Researcher: The target is an OB-fold nucleic acid binding domain-containing protein from unclassified Bdellovibrionales.

Target sequence: MKASKLNVVTGILSPISWNTNNEVVEYSVYTDKDEDILLKGKNLDSNFRFFKNQKVKVSGNFLSSSSDLRVFQASRIEKSDDTV

Starting minibinder: QSEDYLEIEYDYELAHLRRKARKLSKSKRKIIREFLNYIVNSGLSREEQIAILKELEEFIDALEKEEEEEEEEAQ

Folding the sequences together gives this model.
Amino acid sequence: MKASKLNVVTGILSPISWNTNNEVVEYSVYTDKDEDILLKGKNLDSNFRFFKNQKVKVSGNFLSSSSDLRVFQASRIEKSDDTV
Amino acid sequence: QSEDYLEIEYDYELAHLRRKARKLSKSKRKIIREFLNYIVNSGLSREEQIAILKELEEFIDALEKEEEEEEEEAQ
């Protein structure tokens, strides 16, 4: 089975929507161009909470979406070492 | 408990301000982003950080009104 090439997005991992209990239900990567790239990712909820409000690199693939936001299916998230 | 409430308010305030600043010029947006990062990494308590974020919101509001007035006068 061939490995797919993954895209990478970089930015601040930011909450973007909340449920009626005020719990975060969606996260985005907020880029240095002030764009929210909406994240999807099964089994990554704990990673999203851990990296919340930190600069991250997220590997995955863009999804087709009817929304105003680009949607990115995350496979891996790690802290970005960009100190500048 | 009280920790859960503070974390909810904190998440909301940070996310809110990050996006509220989008109405400002590019240079001001960059400054606000850098200041938010500074606050997050400051070592202050969540309660102290929230208080600073609320003051920053008022400042951003004032900057937004100033830019709107300048645009109207420049016509």
């Amino acid at each position: 089975m061939k490995a797919s090439k993954l895209n990478v997005v970089t930015g601040i991992l930011s909450p973007i929507s909340w449920n009626t209990n005020n719990e975060v239900v969606e996260y985005s990567v907020y880029t240095d161009k002030d764009e929210d790239i909406l994240l999807k990712g099964k089994n990554l909820d704990s990673n999203f909470r851990f990296f919340k409000n930190q600069k991250v690199k997220v590997s995955g693939n863009f999804l087709s979406s009817s929304s105003d936001l680009r949607v990115f299916q995350a496979s891996r998230i790690e802290k970005s070492d960009d100190t500048v | 408990q009280s920790e859960d409430y503070l974390e909810i308010e904190y998440d909301y305030e940070l996310a809110h301000l990050r996006r509220k600043a989008r109405k400002l010029s590019k240079s001001k947006r960059k400054i606000i982003r850098e200041f938010l990062n500074y606050i997050v990494n400051s070592g202050l308590s969540r309660e102290e950080q929230i208080a600073i974020l609320k003051e920053l919101e008022e400042f951003i509001d004032a900057l937004e009104k100033e830019e709107e007035e300048e645009e109207e006068e420049a016509q």

Modeller: All structures and binding outcomes here are computed predictions, not assay measurements.

Researcher: Briefly, what does the binder mutation R19V do to binding?

Modeller: It impairs predicted binding. R19 hydrogen-bonds to target S14, S28 and the P15 backbone, and forms a salt bridge with target D36. Valine can make none of these side-chain bonds, which may explain why no reliable pose emerges. The starting design remains the incumbent.

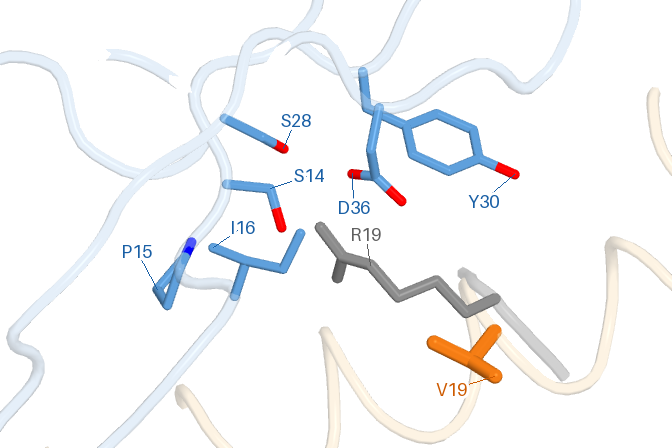
R19V is overlaid on the earlier pose near target S14, P15, S28 and D36, with the old side chain gray, the new orange and target residues blue. Here and below, any dashes link polar atoms that lie close in one sampled model; the description keeps to bonds found in a majority of the models.

Researcher: Does a candidate with E7G and R19I bind more tightly or more loosely than the incumbent?

Modeller: More loosely, by prediction, and its placement is uncertain. Glycine cannot keep E7's salt bridge to target K52, and isoleucine lacks R19's polar tip. Either loss could be responsible.

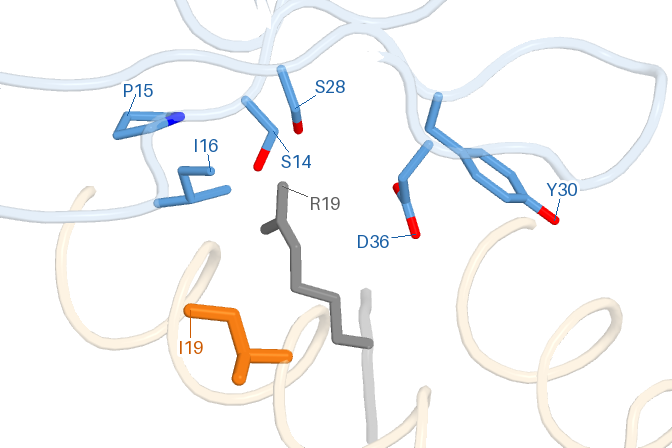
R19I is shown with target S14, P15, S28 and D36.

Researcher: True or false: R33Q strengthens binding.

Modeller: False; predicted binding gets far weaker, with no dependable pose. R33, on helix 2, forms a salt bridge with target D34. Glutamine is polar but shorter and neutral, so charge or reach probably matters here.

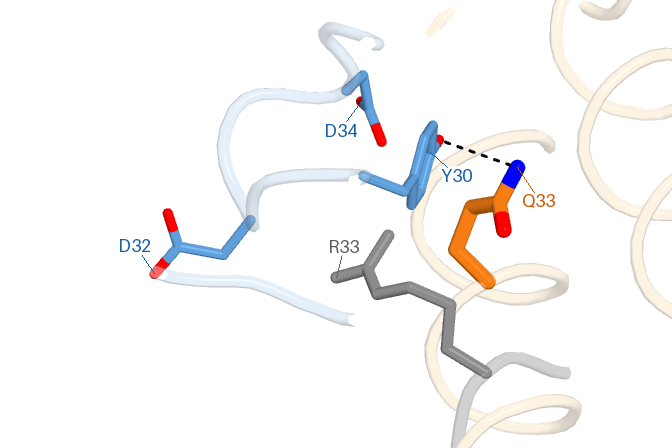
R33Q is shown with target Y30, D32 and D34.

Researcher: Does A15N bring stronger binding than the incumbent's?

Modeller: No, modelled binding weakens. A15, on helix 1, rests against target W18. A larger, polar side chain may fit poorly against that ring, though the candidate's pose is too uncertain to tell.

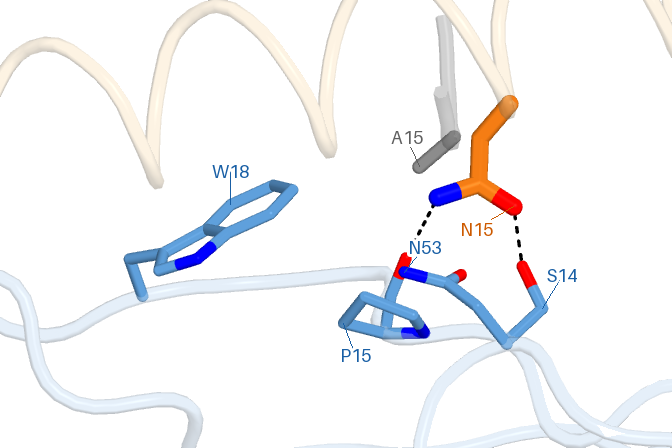
A15N is shown with target P15 and W18.

Researcher: In which direction do R18H and R19A push binding?

Modeller: Sharply downward in the prediction, leaving no convincing pose. R18 lies against target I12 and Y30, with a backbone hydrogen bond to the latter, while alanine cannot replace R19's polar network. Their separate effects are unresolved.

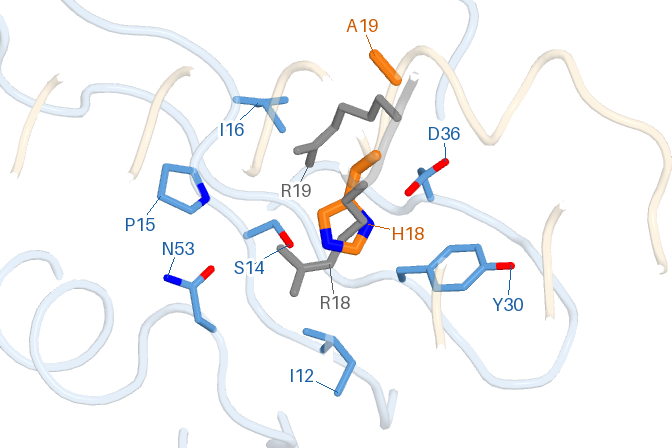
R18H and R19A are shown with target I12, S14, Y30 and D36.

Researcher: Evaluate the effect of R22Y with N37L on affinity.

Modeller: Predicted affinity decreases greatly, and the binder cannot be placed reliably. R22 bonds to the backbone of target D34 and pairs with target D36, whereas N37 only grazes target I12. Losing a positive charge beside those acids is a plausible cause, but is not isolated.

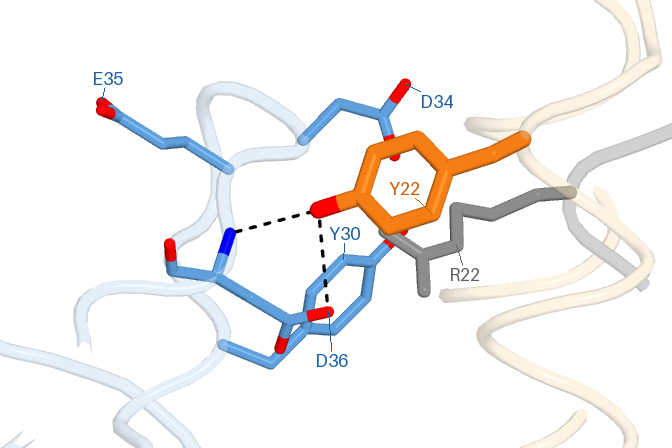
R22Y is shown with target D34, E35 and D36.

Researcher: Briefly, what do I8L and Y12K do to binding?

Modeller: They improve predicted binding, and both carry forward. L8 keeps isoleucine's contact with target N22 and also reaches target W18. K12 lies against that tryptophan, as tyrosine did, and adds a hydrogen bond to target N22. Lysine's nonpolar stem and polar tip seem suited to this patch, though either mutation could supply the gain.

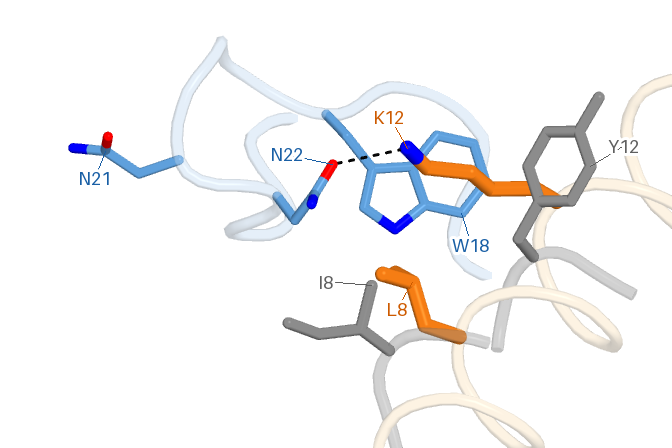
I8L and Y12K are shown with target W18 and N22.

Researcher: With K12M and R29K, is binding tighter or looser than the new incumbent's?

Modeller: Looser, as modelled. Methionine still touches target W18 but loses the hydrogen bond to target N22. On helix 2, R29 rests against target D34, which lysine hardly reaches. New contacts between binder R33 and target Y30 apparently do not compensate.

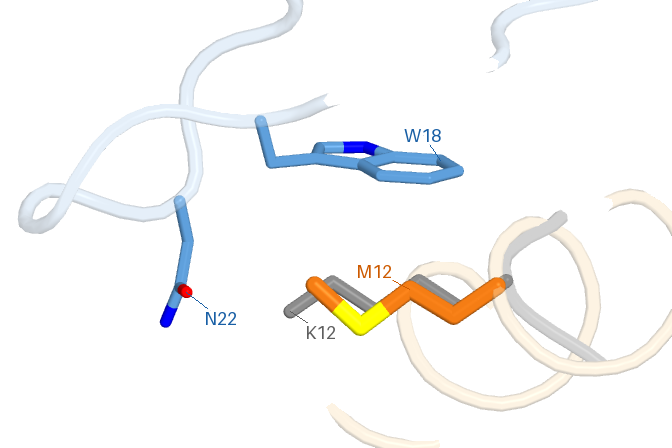
K12M is shown with target W18 and N22.

Researcher: True or false: E7K with R18Q strengthens binding.

Modeller: False; computed binding is much weaker, with no trustworthy pose. In the incumbent, E7 only brushes target K52, but lysine there could repel it. Glutamine may also disturb R18's hydrogen bond to target S14 and its packing against target Y30.

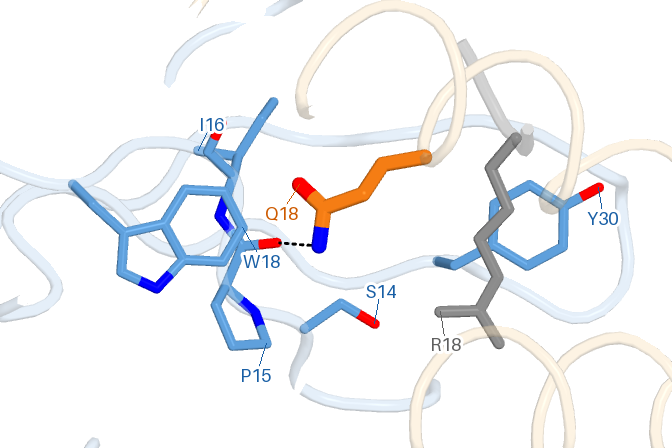
R18Q is shown with target S14 and Y30.

Researcher: Do K12L and R33Y produce stronger binding?

Modeller: No, predicted binding weakens greatly, and the arrangement becomes uncertain. Leucine cannot make K12's hydrogen bond to target N22, nor tyrosine R33's salt bridge to target D34. This agrees with R33Q, although both mutations may contribute.

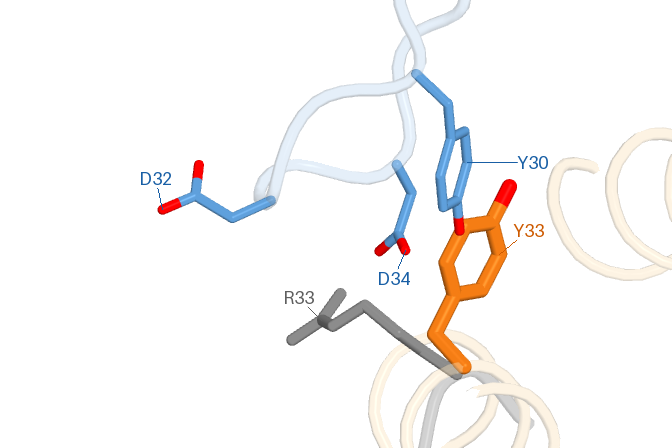
R33Y is overlaid on the earlier pose near target Y30, D32 and D34.

Researcher: Which way do L8M and R33L move binding?

Modeller: Downward, by prediction. M8 touches target N22 but no longer W18, and L33 trades the salt bridge with target D34 for packing against Y30. Other contacts shift too, including new ones with target N53 and I12, but seemingly do not repay the losses.

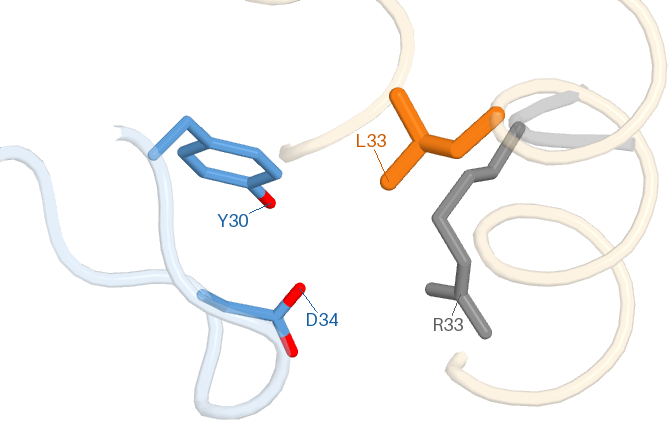
R33L is shown near target Y30 and D34, with the old binder overlaid on the new pose.

Researcher: Evaluate the effect of N41L on affinity.

Modeller: Predicted affinity increases greatly, making this candidate the incumbent. N41, on helix 2, has no steady target contact, whereas leucine settles against target I12. Binder N37 and V40 also gain contact with I12, and V40 with target N53. Leucine probably completes a small hydrophobic cluster around that isoleucine.

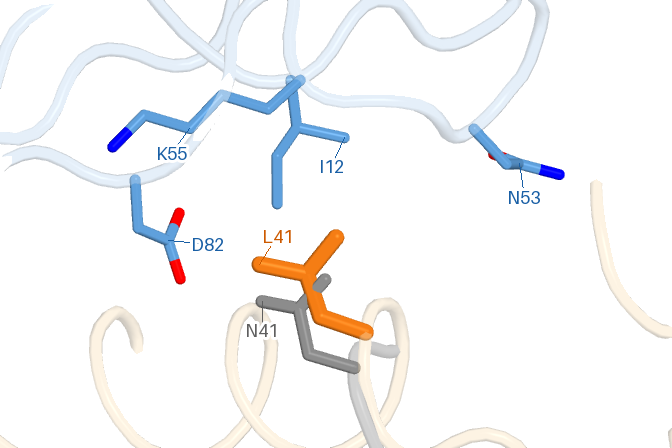
N41L is shown near target I12 and N53, with the old binder overlaid on the new pose.

Researcher: Briefly, how do R18H and E68A affect binding?

Modeller: Predicted binding is about the same, so neither is kept. Histidine retains the contact with target Y30 but loses the hydrogen bond to target S14, while binder R22 gains packing against target D36. Position 68, on helix 3, has no steady target contact either way.

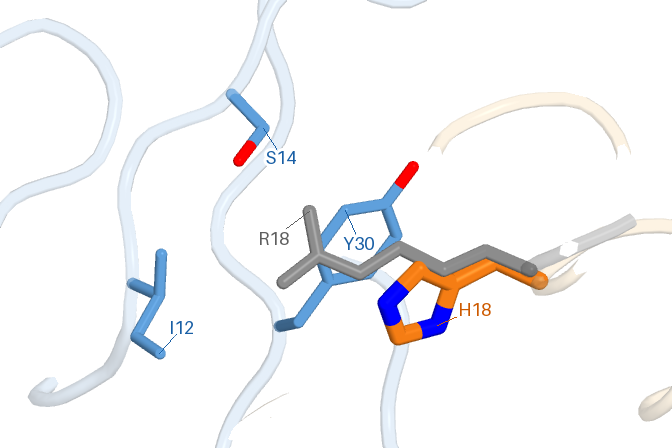
R18H is shown with target I12, S14 and Y30.

Researcher: Does the H16D candidate bind more tightly or more loosely than the incumbent?

Modeller: More loosely, in the prediction. Neither residue at this helix 1 position touches the target consistently, so the contacts do not explain it.

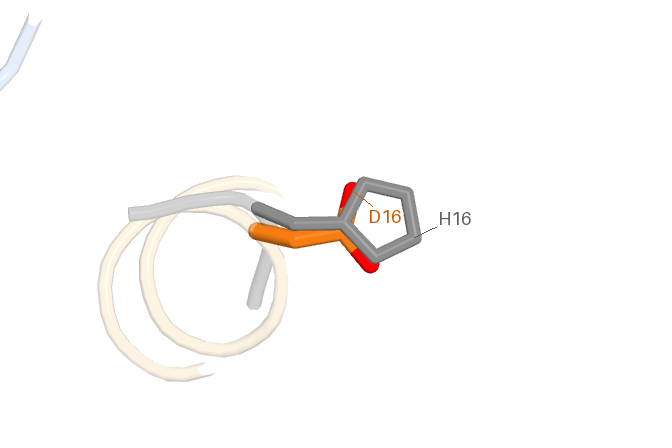
H16D is shown with no target residue close enough to draw.

Researcher: True or false: R18H with K65P strengthens binding.

Modeller: False; modelled binding gets weaker. H18 again keeps target Y30 and gives up S14, and binder R33 loses its packing against target D34. Position 65 has no steady target contact before or after, but proline may disrupt helix 3.

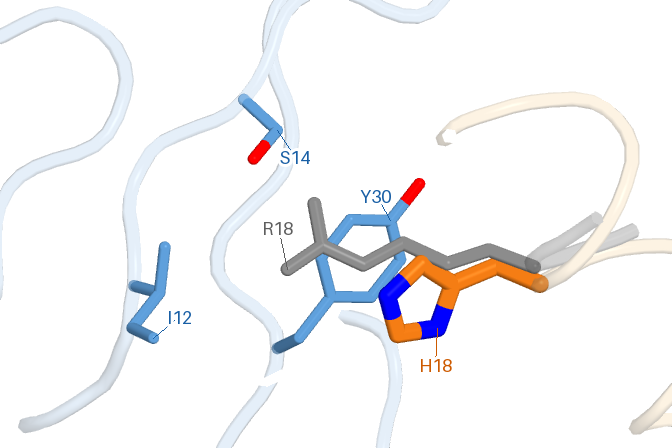
R18H is shown beside target I12, S14 and Y30.

Researcher: Does R18H with K28H bring stronger binding?

Modeller: Yes, stronger binding is predicted, and both carry forward. H18 still rests on target Y30 without arginine's bond to target S14, and neither residue at position 28, on helix 2, engages the target steadily. The contacts leave the gain unexplained. The differing R18H outcomes suggest its partner matters, but K28H never appears alone.

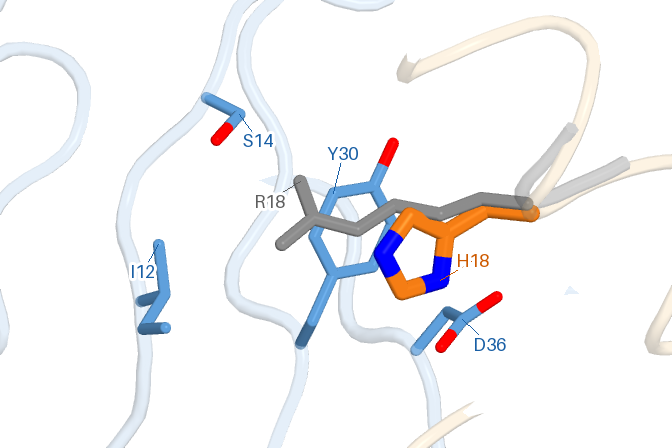
R18H is shown with target I12, S14, Y30 and D36.

Researcher: In which direction does I31F push binding?

Modeller: Downward, as computed. Neither side chain has a lasting target contact, yet binder H18 loses target Y30, R22 loses target L69, and R33 loses its bond to the target's T31 backbone. Binder R33 and N37 now meet target Y30. The bulkier ring may shift how helix 2 sits.

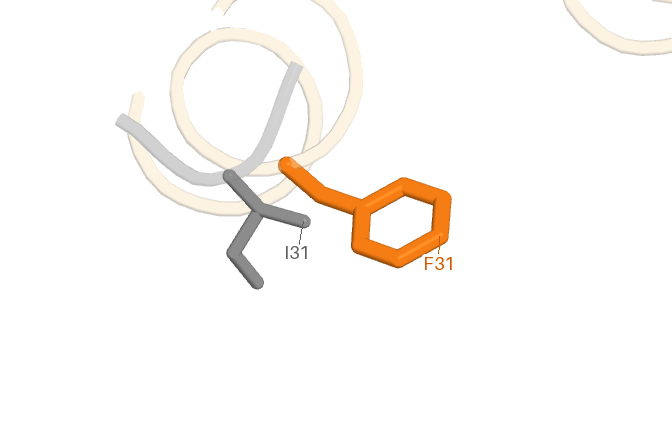
I31F is shown with no target residue near enough to draw.

Researcher: Evaluate the effect of F35T on affinity.

Modeller: Expected affinity decreases. Position 35 makes no steady target contact in either form, but binder R33 loses its packing against target D34 and its bonds to the target's T31 and E35 backbones. Binder R33 and N37 again meet target Y30. Phenylalanine may support the fold that positions helix 2.

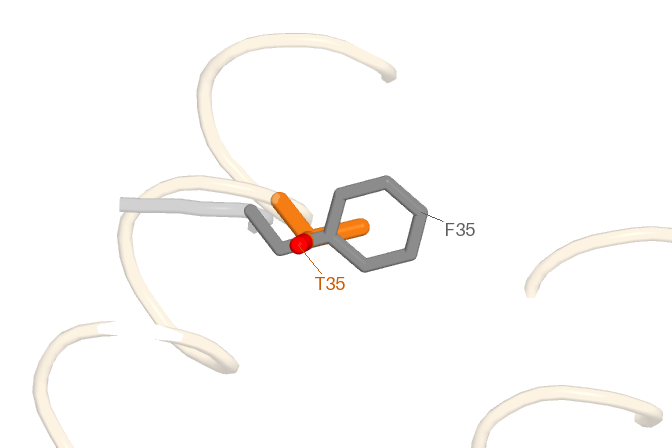
F35T is shown with no target residue within drawing range.

Researcher: Which design is best overall?

Modeller: The one carrying I8L, Y12K, R18H, K28H and N41L. It is predicted to bind far better than the start, with a confidently modelled interface.

Final sequence: QSEDYLELEYDKELAHLHRKARKLSKSHRKIIREFLNYIVLSGLSREEQIAILKELEEFIDALEKEEEEEEEEAQ

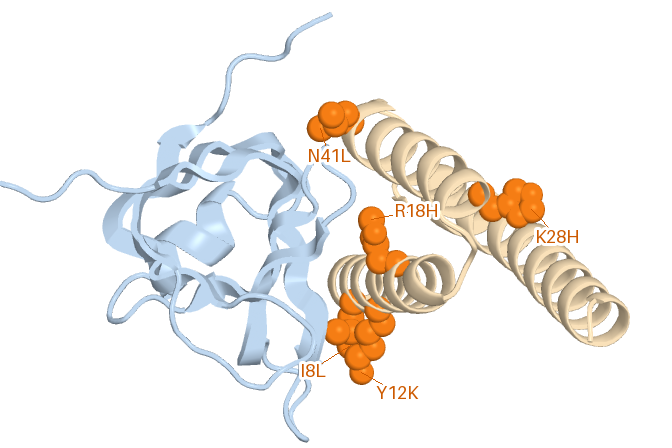
The final complex is shown with the target pale blue, the binder pale orange and side chains that differ from the start as orange spheres.

Researcher: What does this target want from a binder?

Modeller: The predictions favor nonpolar packing around target I12, where binder L41, the clearest single gain, joins N37 and V40. Around target W18 they favor L8, a small A15, and K12, which also hydrogen-bonds to target N22. Binder H18 covers target Y30.

They also favor complementary charges: binder E7 and D11 facing target K52, and arginines at 22, 29 and 33 facing target D34 and D36. Every candidate replacing R33 fares worse.

Avoid aliphatic replacements for binder R19, although that evidence comes from the starting design and R19 is not among the final contacts. The predictions also disfavor asparagine at 15, and H16D, I31F, F35T and possibly proline in helix 3, so positions without steady target contacts need care too.